A phenylalanine sat in a loop at this binding site, offering a flat, greasy ring beside a stretch of backbone and a patch of nonpolar side chains. It belonged to an RsbT co-antagonist protein RsbRD N-terminal domain-containing protein from Desulfonatronum, of which the sequence here may be a single domain. Every complex below was modeled, and every binding outcome is a prediction rather than a measurement.

Target: MTNDIIELLKENRSMLVERWTEATLRTYPSESARFYSKEKDQFLNPVGHAMGKGLSEIFDAMLAGLDVQQIRPMLDSMVRIRAVQGFAPSNSLAFLLFIKKIIRDELGAEIQSKGLEKQLAAFEERVDGVLLVAFDVYAQCRQTLSDIKNSEFINRHTQLLKRANLMSEETRLS

Starting minibinder, 67 residues: SKKALLDIHVDNLTTNIVLIEGSDDKELNEKKVKGIEKNIKAIKKLSDDYPELIEHAKDFIKEVRSR

Here is the predicted structure of the unmutated complex.
Amino acid sequence: MTNDIIELLKENRSMLVERWTEATLRTYPSESARFYSKEKDQFLNPVGHAMGKGLSEIFDAMLAGLDVQQIRPMLDSMVRIRAVQGFAPSNSLAFLLFIKKIIRDELGAEIQSKGLEKQLAAFEERVDGVLLVAFDVYAQCRQTLSDIKNSEFINRHTQLLKRANLMSEETRLS
Amino acid sequence: SKKALLDIHVDNLTTNIVLIEGSDDKELNEKKVKGIEKNIKAIKKLSDDYPELIEHAKDFIKEVRSR
């Protein structure tokens, strides 16, 4: 019988990570979300793969009590993808917060009945820490793309920089 | 729709490029290069509007394989 928030979350891990991944993919247009969730070839569908794998790893790392700098590498692919897709910072990273509402929606009654509210609040502070580190990663990705726009990356990746909204239309010839 | 599917494959192509640029894992990167080849094939079946992106991707593949 578990009276510990970490054990309750472990017991519900598969459901929580599935809901988190689904909610994250729903930030894309509906047909894209369907493709990203259904296509299992990680090399045809790197977007869907990175989101599922990354959220699973981050959830486990938070359960294990890893500090946020140990979690940073697990964020890299997801945040780099969102940074390149040209979403504003808030829209790029808000998906990391979805797990808070998901836990409360799915487990709120059991958390209340077991008196685990303070333990949940402490876990949710880990989510906040992950978000702050994700912003650091996001900012670094955007800075890197901006720094090399006048270099060989521009020469090789013009379409990528246009998609990320880092090149003006004036860089094209008439 | 055809346009939505095209956008998805373009997005996955550019994602593979970005993930390869962020990695020095040569074995995994070659698998991602094969993903780019699949993305190119899918885009070519759907549209003639991306010849510059496709050429860029092919040049990128050559560069990665020469590392």
């Amino acid at each position: 019988m578990t009276n510990d928030i970490i054990e309750l979350l472990k017991e519900n891990r598969s459901m929580l990570v599935e809901r988190w991944t689904e909610a994250t993919l729903r930030t894309y247009p509906s047909e894209s979300a369907r493709f990203y969730s259904k296509e299992k070839d990680q090399f045809l569908n790197p977007v869907g793969h990175a989101m599922g794998k990354g959220l699973s790893e981050i959830f486990d790392a938070m359960l294990a009590g890893l500090d946020v700098q140990q979690i940073r590498p697990m964020l890299d692919s997801m945040v780099r993808i969102r940074a390149v897709q040209g979403f504003a910072p808030s829209n790029s990273l808000a998906f990391l917060l979805f797990i808070k509402k998901i836990i409360r929606d799915e487990l709120g009654a059991e958390i209340q009945s077991k008196g685990l509210e303070k333990q949940l609040a402490a876990f949710e502070e880990r989510v906040d820490g992950v978000l702050l580190v994700a912003f650091d990663v996001y900012a670094q990705c955007r800075q890197t793309l901006s720094d090399i726009k006048n270099s060989e990356f521009i020469n090789r990746h013009t379409q990528l920089l246009k998609r990320a909204n880092l090149m003006s239309e004036e860089t094209r010839l008439s | 729709s055809k346009k939505a599917l095209l956008d998805i494959h373009v997005d996955n192509l550019t994602t593979n490029i970005v993930l390869i640029e962020g990695s020095d894992d040569k074995e995994l990167n070659e698998k991602k290069v094969k993903g780019i080849e699949k993305n190119i094939k899918a885009i070519k079946k759907l549209s003639d509007d991306y010849p510059e992106l496709i050429e860029h991707a092919k040049d990128f593949i050559k560069e990665v394989r020469s590392r």

The binder's first helix ran past the target's F35, Y36, P46, V47 and I81, and its second covered that phenylalanine, F43. Its third lay near the target's R156 and H157. Each round changed the parent sequence, meaning the best binder so far.

## Round 1: S1F/L19K

The predicted affinity conferred by S1F/L19K trailed far behind that of the parent sequence. The binder's S1 had made a backbone hydrogen bond to the target's E31, and L19 had rested against the target's S77. The variant could not be placed reliably. A charge at position 19 may have suited its partly nonpolar surroundings poorly, but the changes were not tested separately.

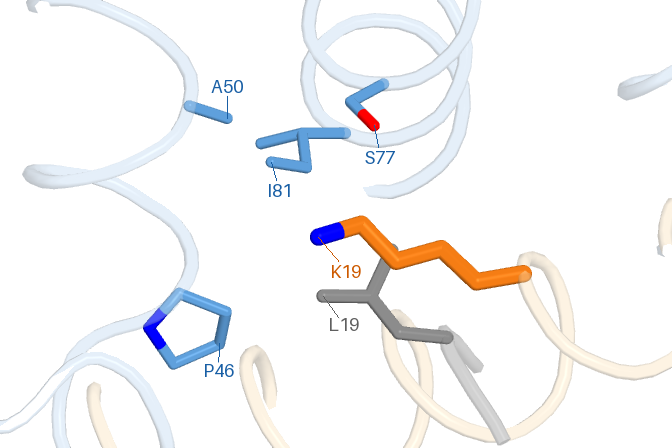
L19K near the target's P46, A50, S77 and I81, with the old side chain gray, the new one orange and target residues blue. Here and below, any dashes link polar atoms that lie close in one sampled model; the discussion ignores those that don't recur across predictions.

## Round 2: D11N/K32H

The modeled interface after D11N/K32H was plausibly more stable, and both changes were kept. On the first helix, N11 gave up aspartate's salt bridge to the target's R163, kept the hydrogen bond to Y36 and added one to Q85. An amide can donate as well as accept hydrogen bonds, which may suit these neutral partners. H32 lay against the target's F43 as lysine had, while L19 left the target's S77.

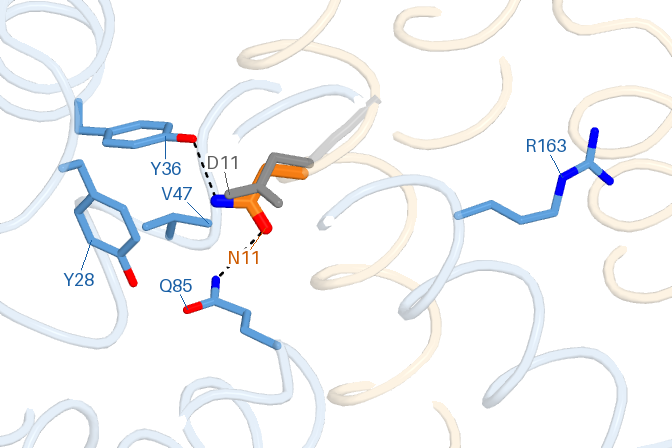
D11N with the target's Y28, Y36, V47, Q85 and R163.

## Round 3: T15M/H56Q

Predicted binding, given T15M/H56Q, dropped sharply. The compact T15 had nestled against the target's P46, V47 and I81. The longer methionine reached V84 but lost P46, perhaps fitting this patch less well. On the third helix, Q56 lost histidine's contacts with the target's R156 and L160. Either change could have been responsible.

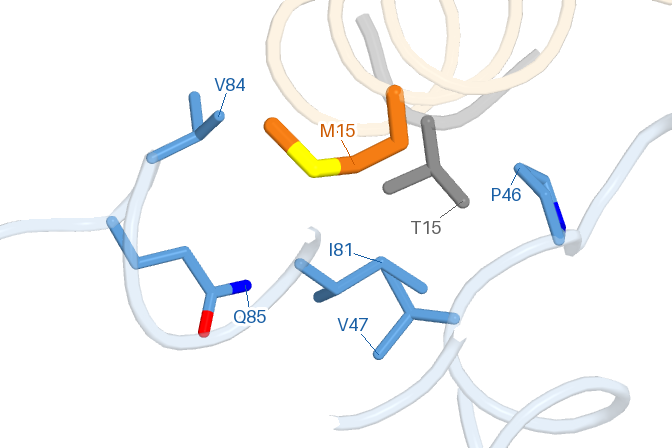
T15M with the target's P46, V47, I81, V84 and Q85.

## Round 4: H56Y

With H56Y, the predicted association seemed to improve greatly, and the change was carried forward. Surprisingly, tyrosine also let go of the target's R156 and L160, with no lasting contact in their place. On the first helix, I8, T14 and V18 gained packing against the target's Y36, V84 and I81 respectively, while N12 and N16 lost hydrogen bonds to the backbone of its V47 and F43. Tyrosine may have helped indirectly, by changing how that helix was seated.

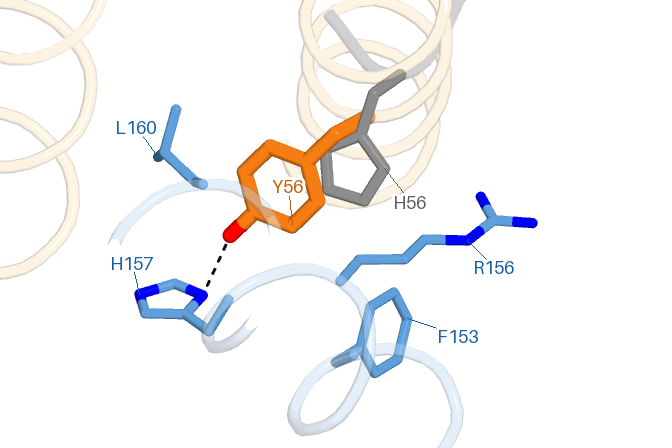
H56Y with the target's F153, R156, H157 and L160.

## Round 5: N12M/T15L/H32V

The computed affinity conferred by N12M/T15L/H32V fell far short of the parent sequence's. No dependable complex emerged. The changes removed N12's hydrogen bond to the backbone of the target's L44, enlarged the side chain facing its P46, V47 and I81, and took a ring away from its F43. Any of these could have mattered.

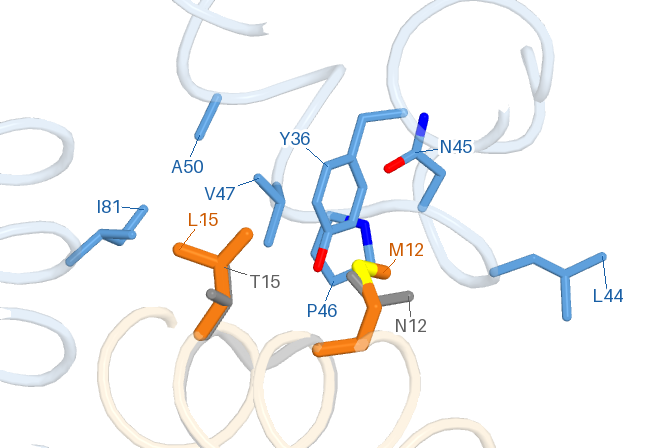
T15L and N12M, laid onto the earlier design's pose, with the target's Y36, L44, N45, P46, V47, A50 and I81.

## Round 6: L5K/N16S/E55Q

The predicted interface after L5K/N16S/E55Q was plausibly more stable, and all three changes joined the parent sequence. Positions 5 and 55 made no regular target contact before or after, and S16 only grazed the target's P46, where asparagine had leaned. The binder resettled, with N12 regaining its bond to the target's V47 backbone and L19 meeting the target's A50. The smaller serine may have made room for this, though no round isolated it.

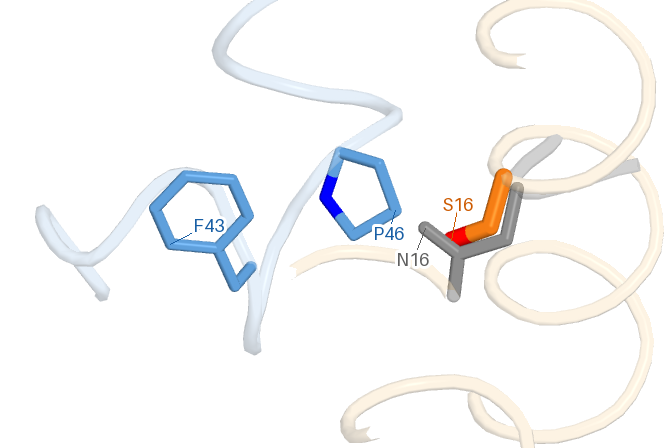
N16S with the target's F43 and P46.

## Round 7: E52R/E63H

Predicted binding, given E52R/E63H, stayed about level, so the parent sequence stood. Neither third-helix glutamate had been engaging the target. R52 just brushed the target's Q159 and H63 found no partner, consistent with both positions lying outside the main interface.

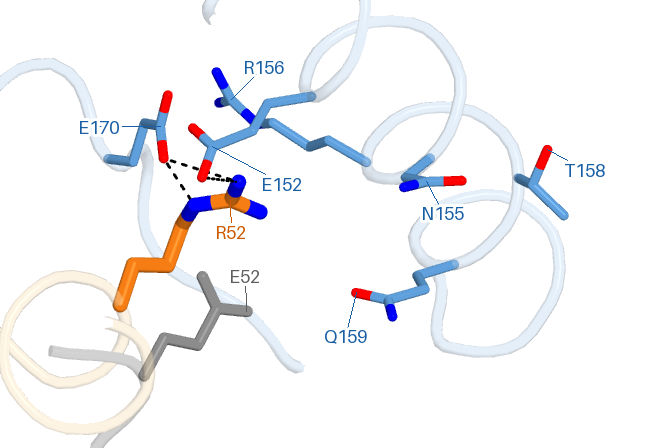
E52R with the target's E152, N155, R156, T158, Q159 and E170.

## Round 8: L53V

With L53V, the modeled association seemed to deteriorate badly. Neither side chain held a target contact, yet the binder moved. Its I8, N11 and V18 lost packing against the target's Y36, Q85 and I81, despite new contacts at N12 and a salt bridge from K38 to the target's D41. Valine is shorter than leucine and less suited to helices, so it may have disturbed the binder's own fold.

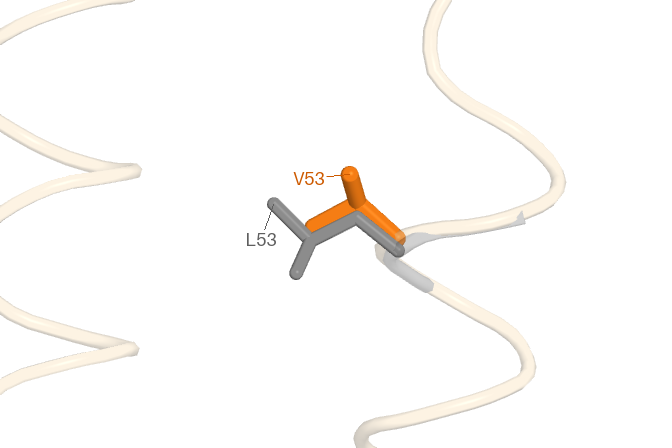
L53V, with the old binder laid onto the new pose and no target residue close enough to draw.

## Round 9: N11H/N12I/Y56K

The expected affinity conferred by N11H/N12I/Y56K trailed that of the parent sequence. H11 spread across the target's Y28, Y36, V47, I81 and Q85, hydrogen bonding to Y28 and Q85. I12 touched the target's F35 and P46 but could not make asparagine's bonds to the loop backbone. K56 skimmed the target's E152, and L19 left the target's A50 as the binder shifted. Broader contact apparently did not offset the losses.

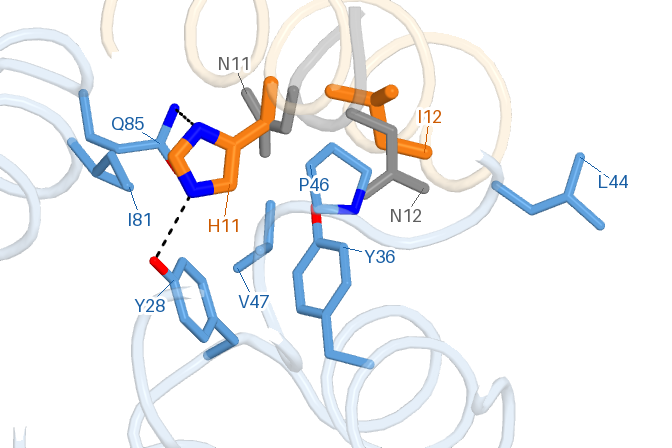
N11H and N12I with the target's Y28, Y36, L44, P46, V47, I81 and Q85.

## Round 10: K31A/Y50F/Y56K

The modeled interface after K31A/Y50F/Y56K was plausibly less stable. A31 still touched the target's F43, while F50, in a binder loop, and K56 picked up the target's L161 and F153. The binder reoriented, and although N12 gained packing, I8, N11 and V18 lost the same contacts as in round 8. Those first-helix contacts may have been worth more than the new ones.

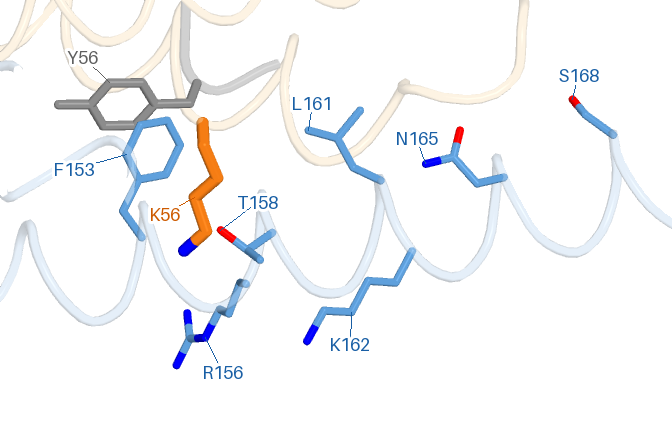
Y56K with the target's F153, R156, T158, L161, K162, N165 and S168.

## Round 11: D7F/E52S

Predicted binding, given D7F/E52S, dropped. D7 had only skirted the target's Y36, whereas phenylalanine lay against its Y28, P29 and S32. Position 52 stayed out of contact. In the altered pose, N11 lost its hydrogen bond to the target's Y36 and N12 lost its bond to the target's V47, so the new ring may have displaced the helix.

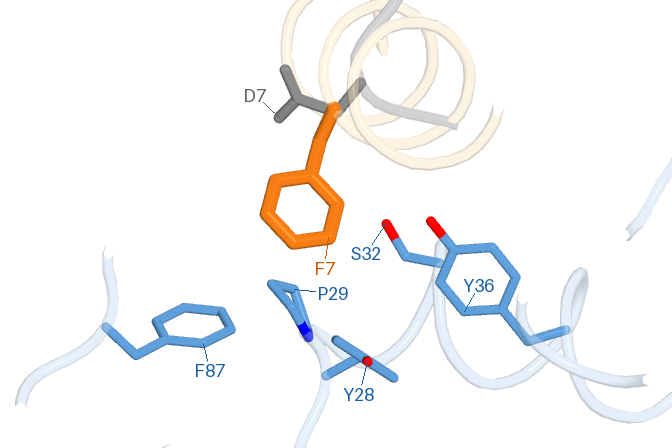
D7F with the target's Y28, P29, S32, Y36 and F87.

## Round 12: N12W/V18H/L53Y

With N12W/V18H/L53Y, the predicted association seemed to deteriorate severely. The variant had no trustworthy placement, so its contacts explain nothing. Bulky rings had replaced the asparagine bonded to the target's loop, the valine against its R80 and I81, and the leucine that proved sensitive in round 8.

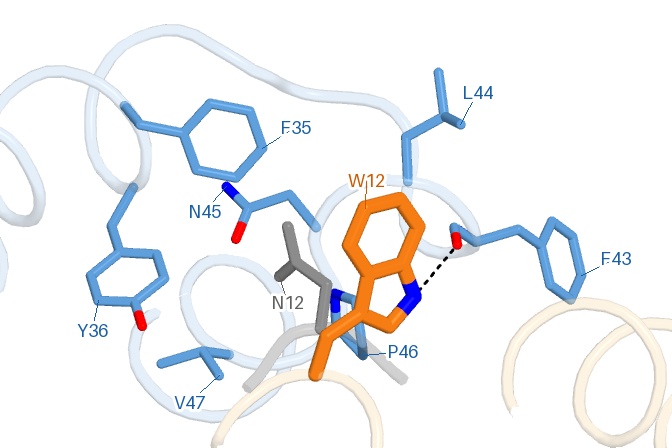
N12W with the target's F35, Y36, F43, L44, N45, P46 and V47.

## Round 13: S16A/R67E

The predicted affinity conferred by S16A/R67E roughly equaled that of the parent sequence, which was retained. Alanine grazed the target's P46 just as serine had, suggesting that the hydroxyl was dispensable. The charge reversal at the binder's last residue lay clear of the interface.

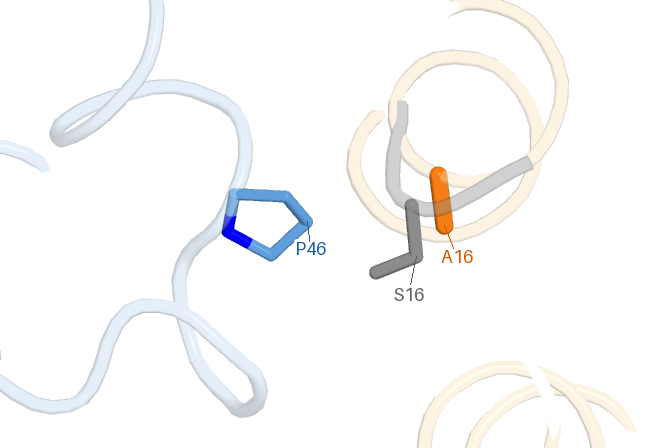
S16A beside the target's P46.

## Round 14: V18R

The modeled interface after V18R was plausibly much less stable. Valine had sat against the target's R80 and I81. Arginine formed a salt bridge with the target's D76, but gave up that packing and brought its positive charge close to R80. The binder moved, and L19 lost the target's A50. Repulsion and lost nonpolar contact probably outweighed the salt bridge.

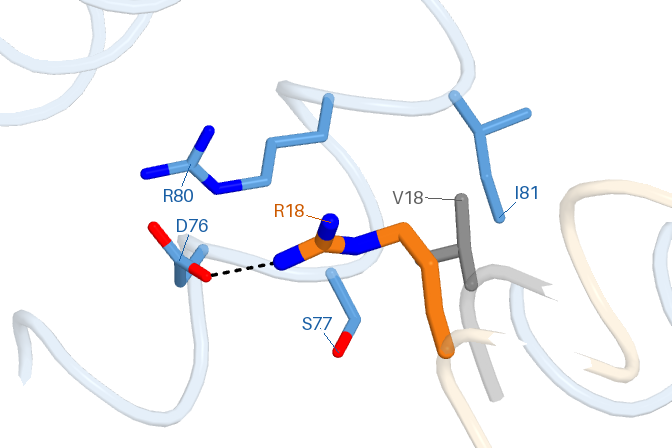
V18R with the target's D76, S77, R80 and I81.

## Round 15: D7L/N12M

Predicted binding, given D7L/N12M, dropped steeply. L7 reached the target's P29, L160 and L161, and M12 lay against its F35 and P46. The binder shifted, with E52 pairing with the target's R156 and I8 leaving the target's Y36. Methionine could not replace asparagine's hydrogen bonds to the loop backbone, a likely contributor to the decline.

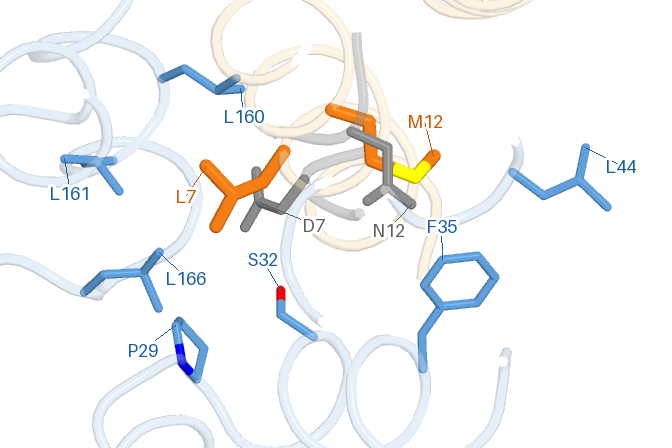
N12M and D7L with the target's P29, S32, F35, L44, L160, L161 and L166.

## Round 16: D7L/N12Y/Y56D

With D7L/N12Y/Y56D, the computed association seemed to deteriorate greatly. Y12 covered the target's F35, Y36, N45, P46 and V47, and L7 met its R163 and A164. D56 made a salt bridge to the target's R156 and a hydrogen bond to its H157. But position 12 again lost its bonds to the loop, and the new pose put the binder's K3 near the target's like-charged R163. The added contacts evidently did not compensate.

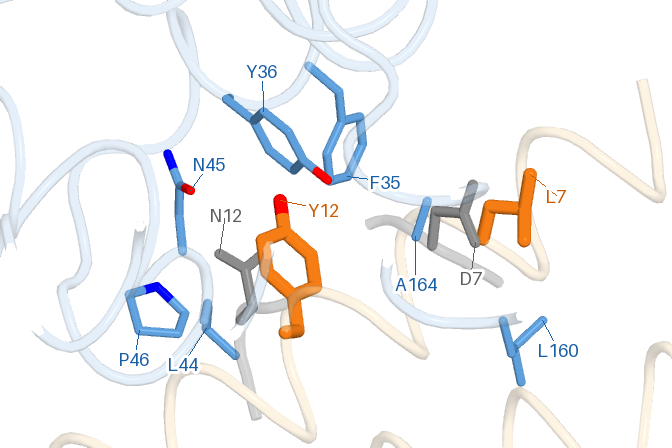
N12Y and D7L with the target's F35, Y36, L44, N45, P46, L160 and A164.

## Round 17: A4H/K31I

The predicted affinity conferred by A4H/K31I lagged far behind that of the parent sequence. A4 had fitted against the target's E31, and the binder's K31 against the target's F43. Histidine may have crowded the first spot, or branched isoleucine the second, but without a credible pose the cause remained open.

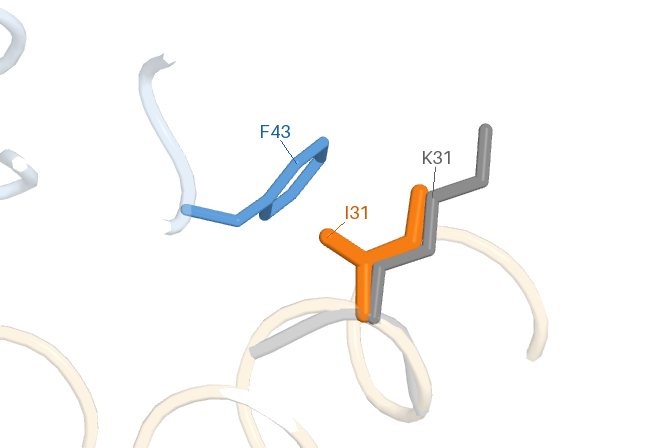
K31I, laid onto the earlier design's pose, beside the target's F43.

## Round 18: S1G

The modeled interface after S1G was plausibly about as stable as before, and the change was not kept. Glycine preserved the backbone hydrogen bond to the target's E31, an interaction that seemingly did not need serine's side chain.

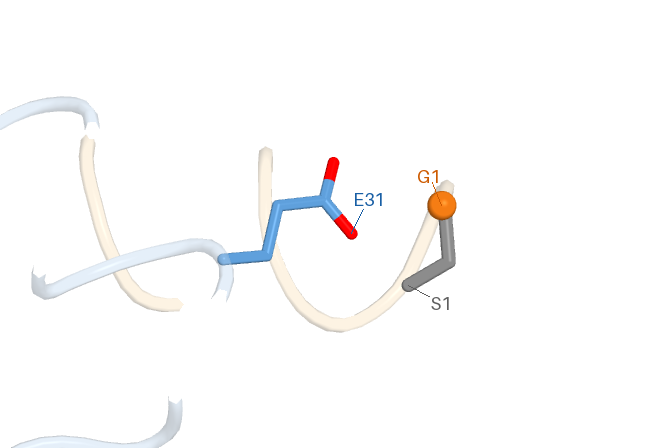
S1G beside the target's E31.

## What this target wanted

The best design came from round 6 and carried L5K/D11N/N16S/K32H/E55Q/H56Y. Its modeled interface was confident, and it was predicted to bind far better than the starting design.

Final binder: SKKAKLDIHVNNLTTSIVLIEGSDDKELNEKHVKGIEKNIKAIKKLSDDYPELIQYAKDFIKEVRSR

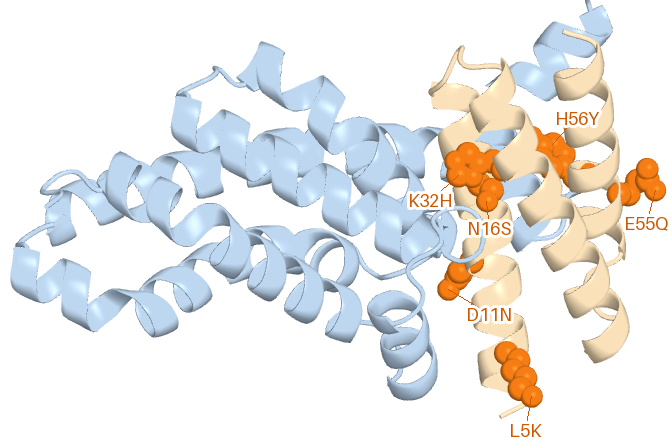
The final complex, with the target pale blue, the binder pale orange and side chains that differ from the start as orange spheres.

The predictions favored an interface carried by the first helix. Its polar anchors were amides: N11 bonded to the target's Y36, and N12 to the backbone of the target's L44 and V47. Every variant replacing N12 fared worse, though each carried other changes too.

Around these anchors, the favored side chains were modest in size and uncharged. The binder's A4 met the target's E31, I8 its S32, F35 and Y36, and T14 its V84. T15 fitted against the target's P46, V47 and I81, V18 against its R80 and I81, and L19 against its A50. Serine or alanine served at position 16. From the second helix, L28, K31 and H32 covered the target's F43.

On the third helix, the predictions favored leucine at 53 and tyrosine at 56, although neither held a target contact, perhaps because they supported the binder's shape. They argued against arginine at 18, beside the target's R80, and against large hydrophobic side chains at 7, 12 or 15, though those were only tried in combinations. Extra contacts tended not to pay when they cost the first helix its hydrogen bonds or its close fit.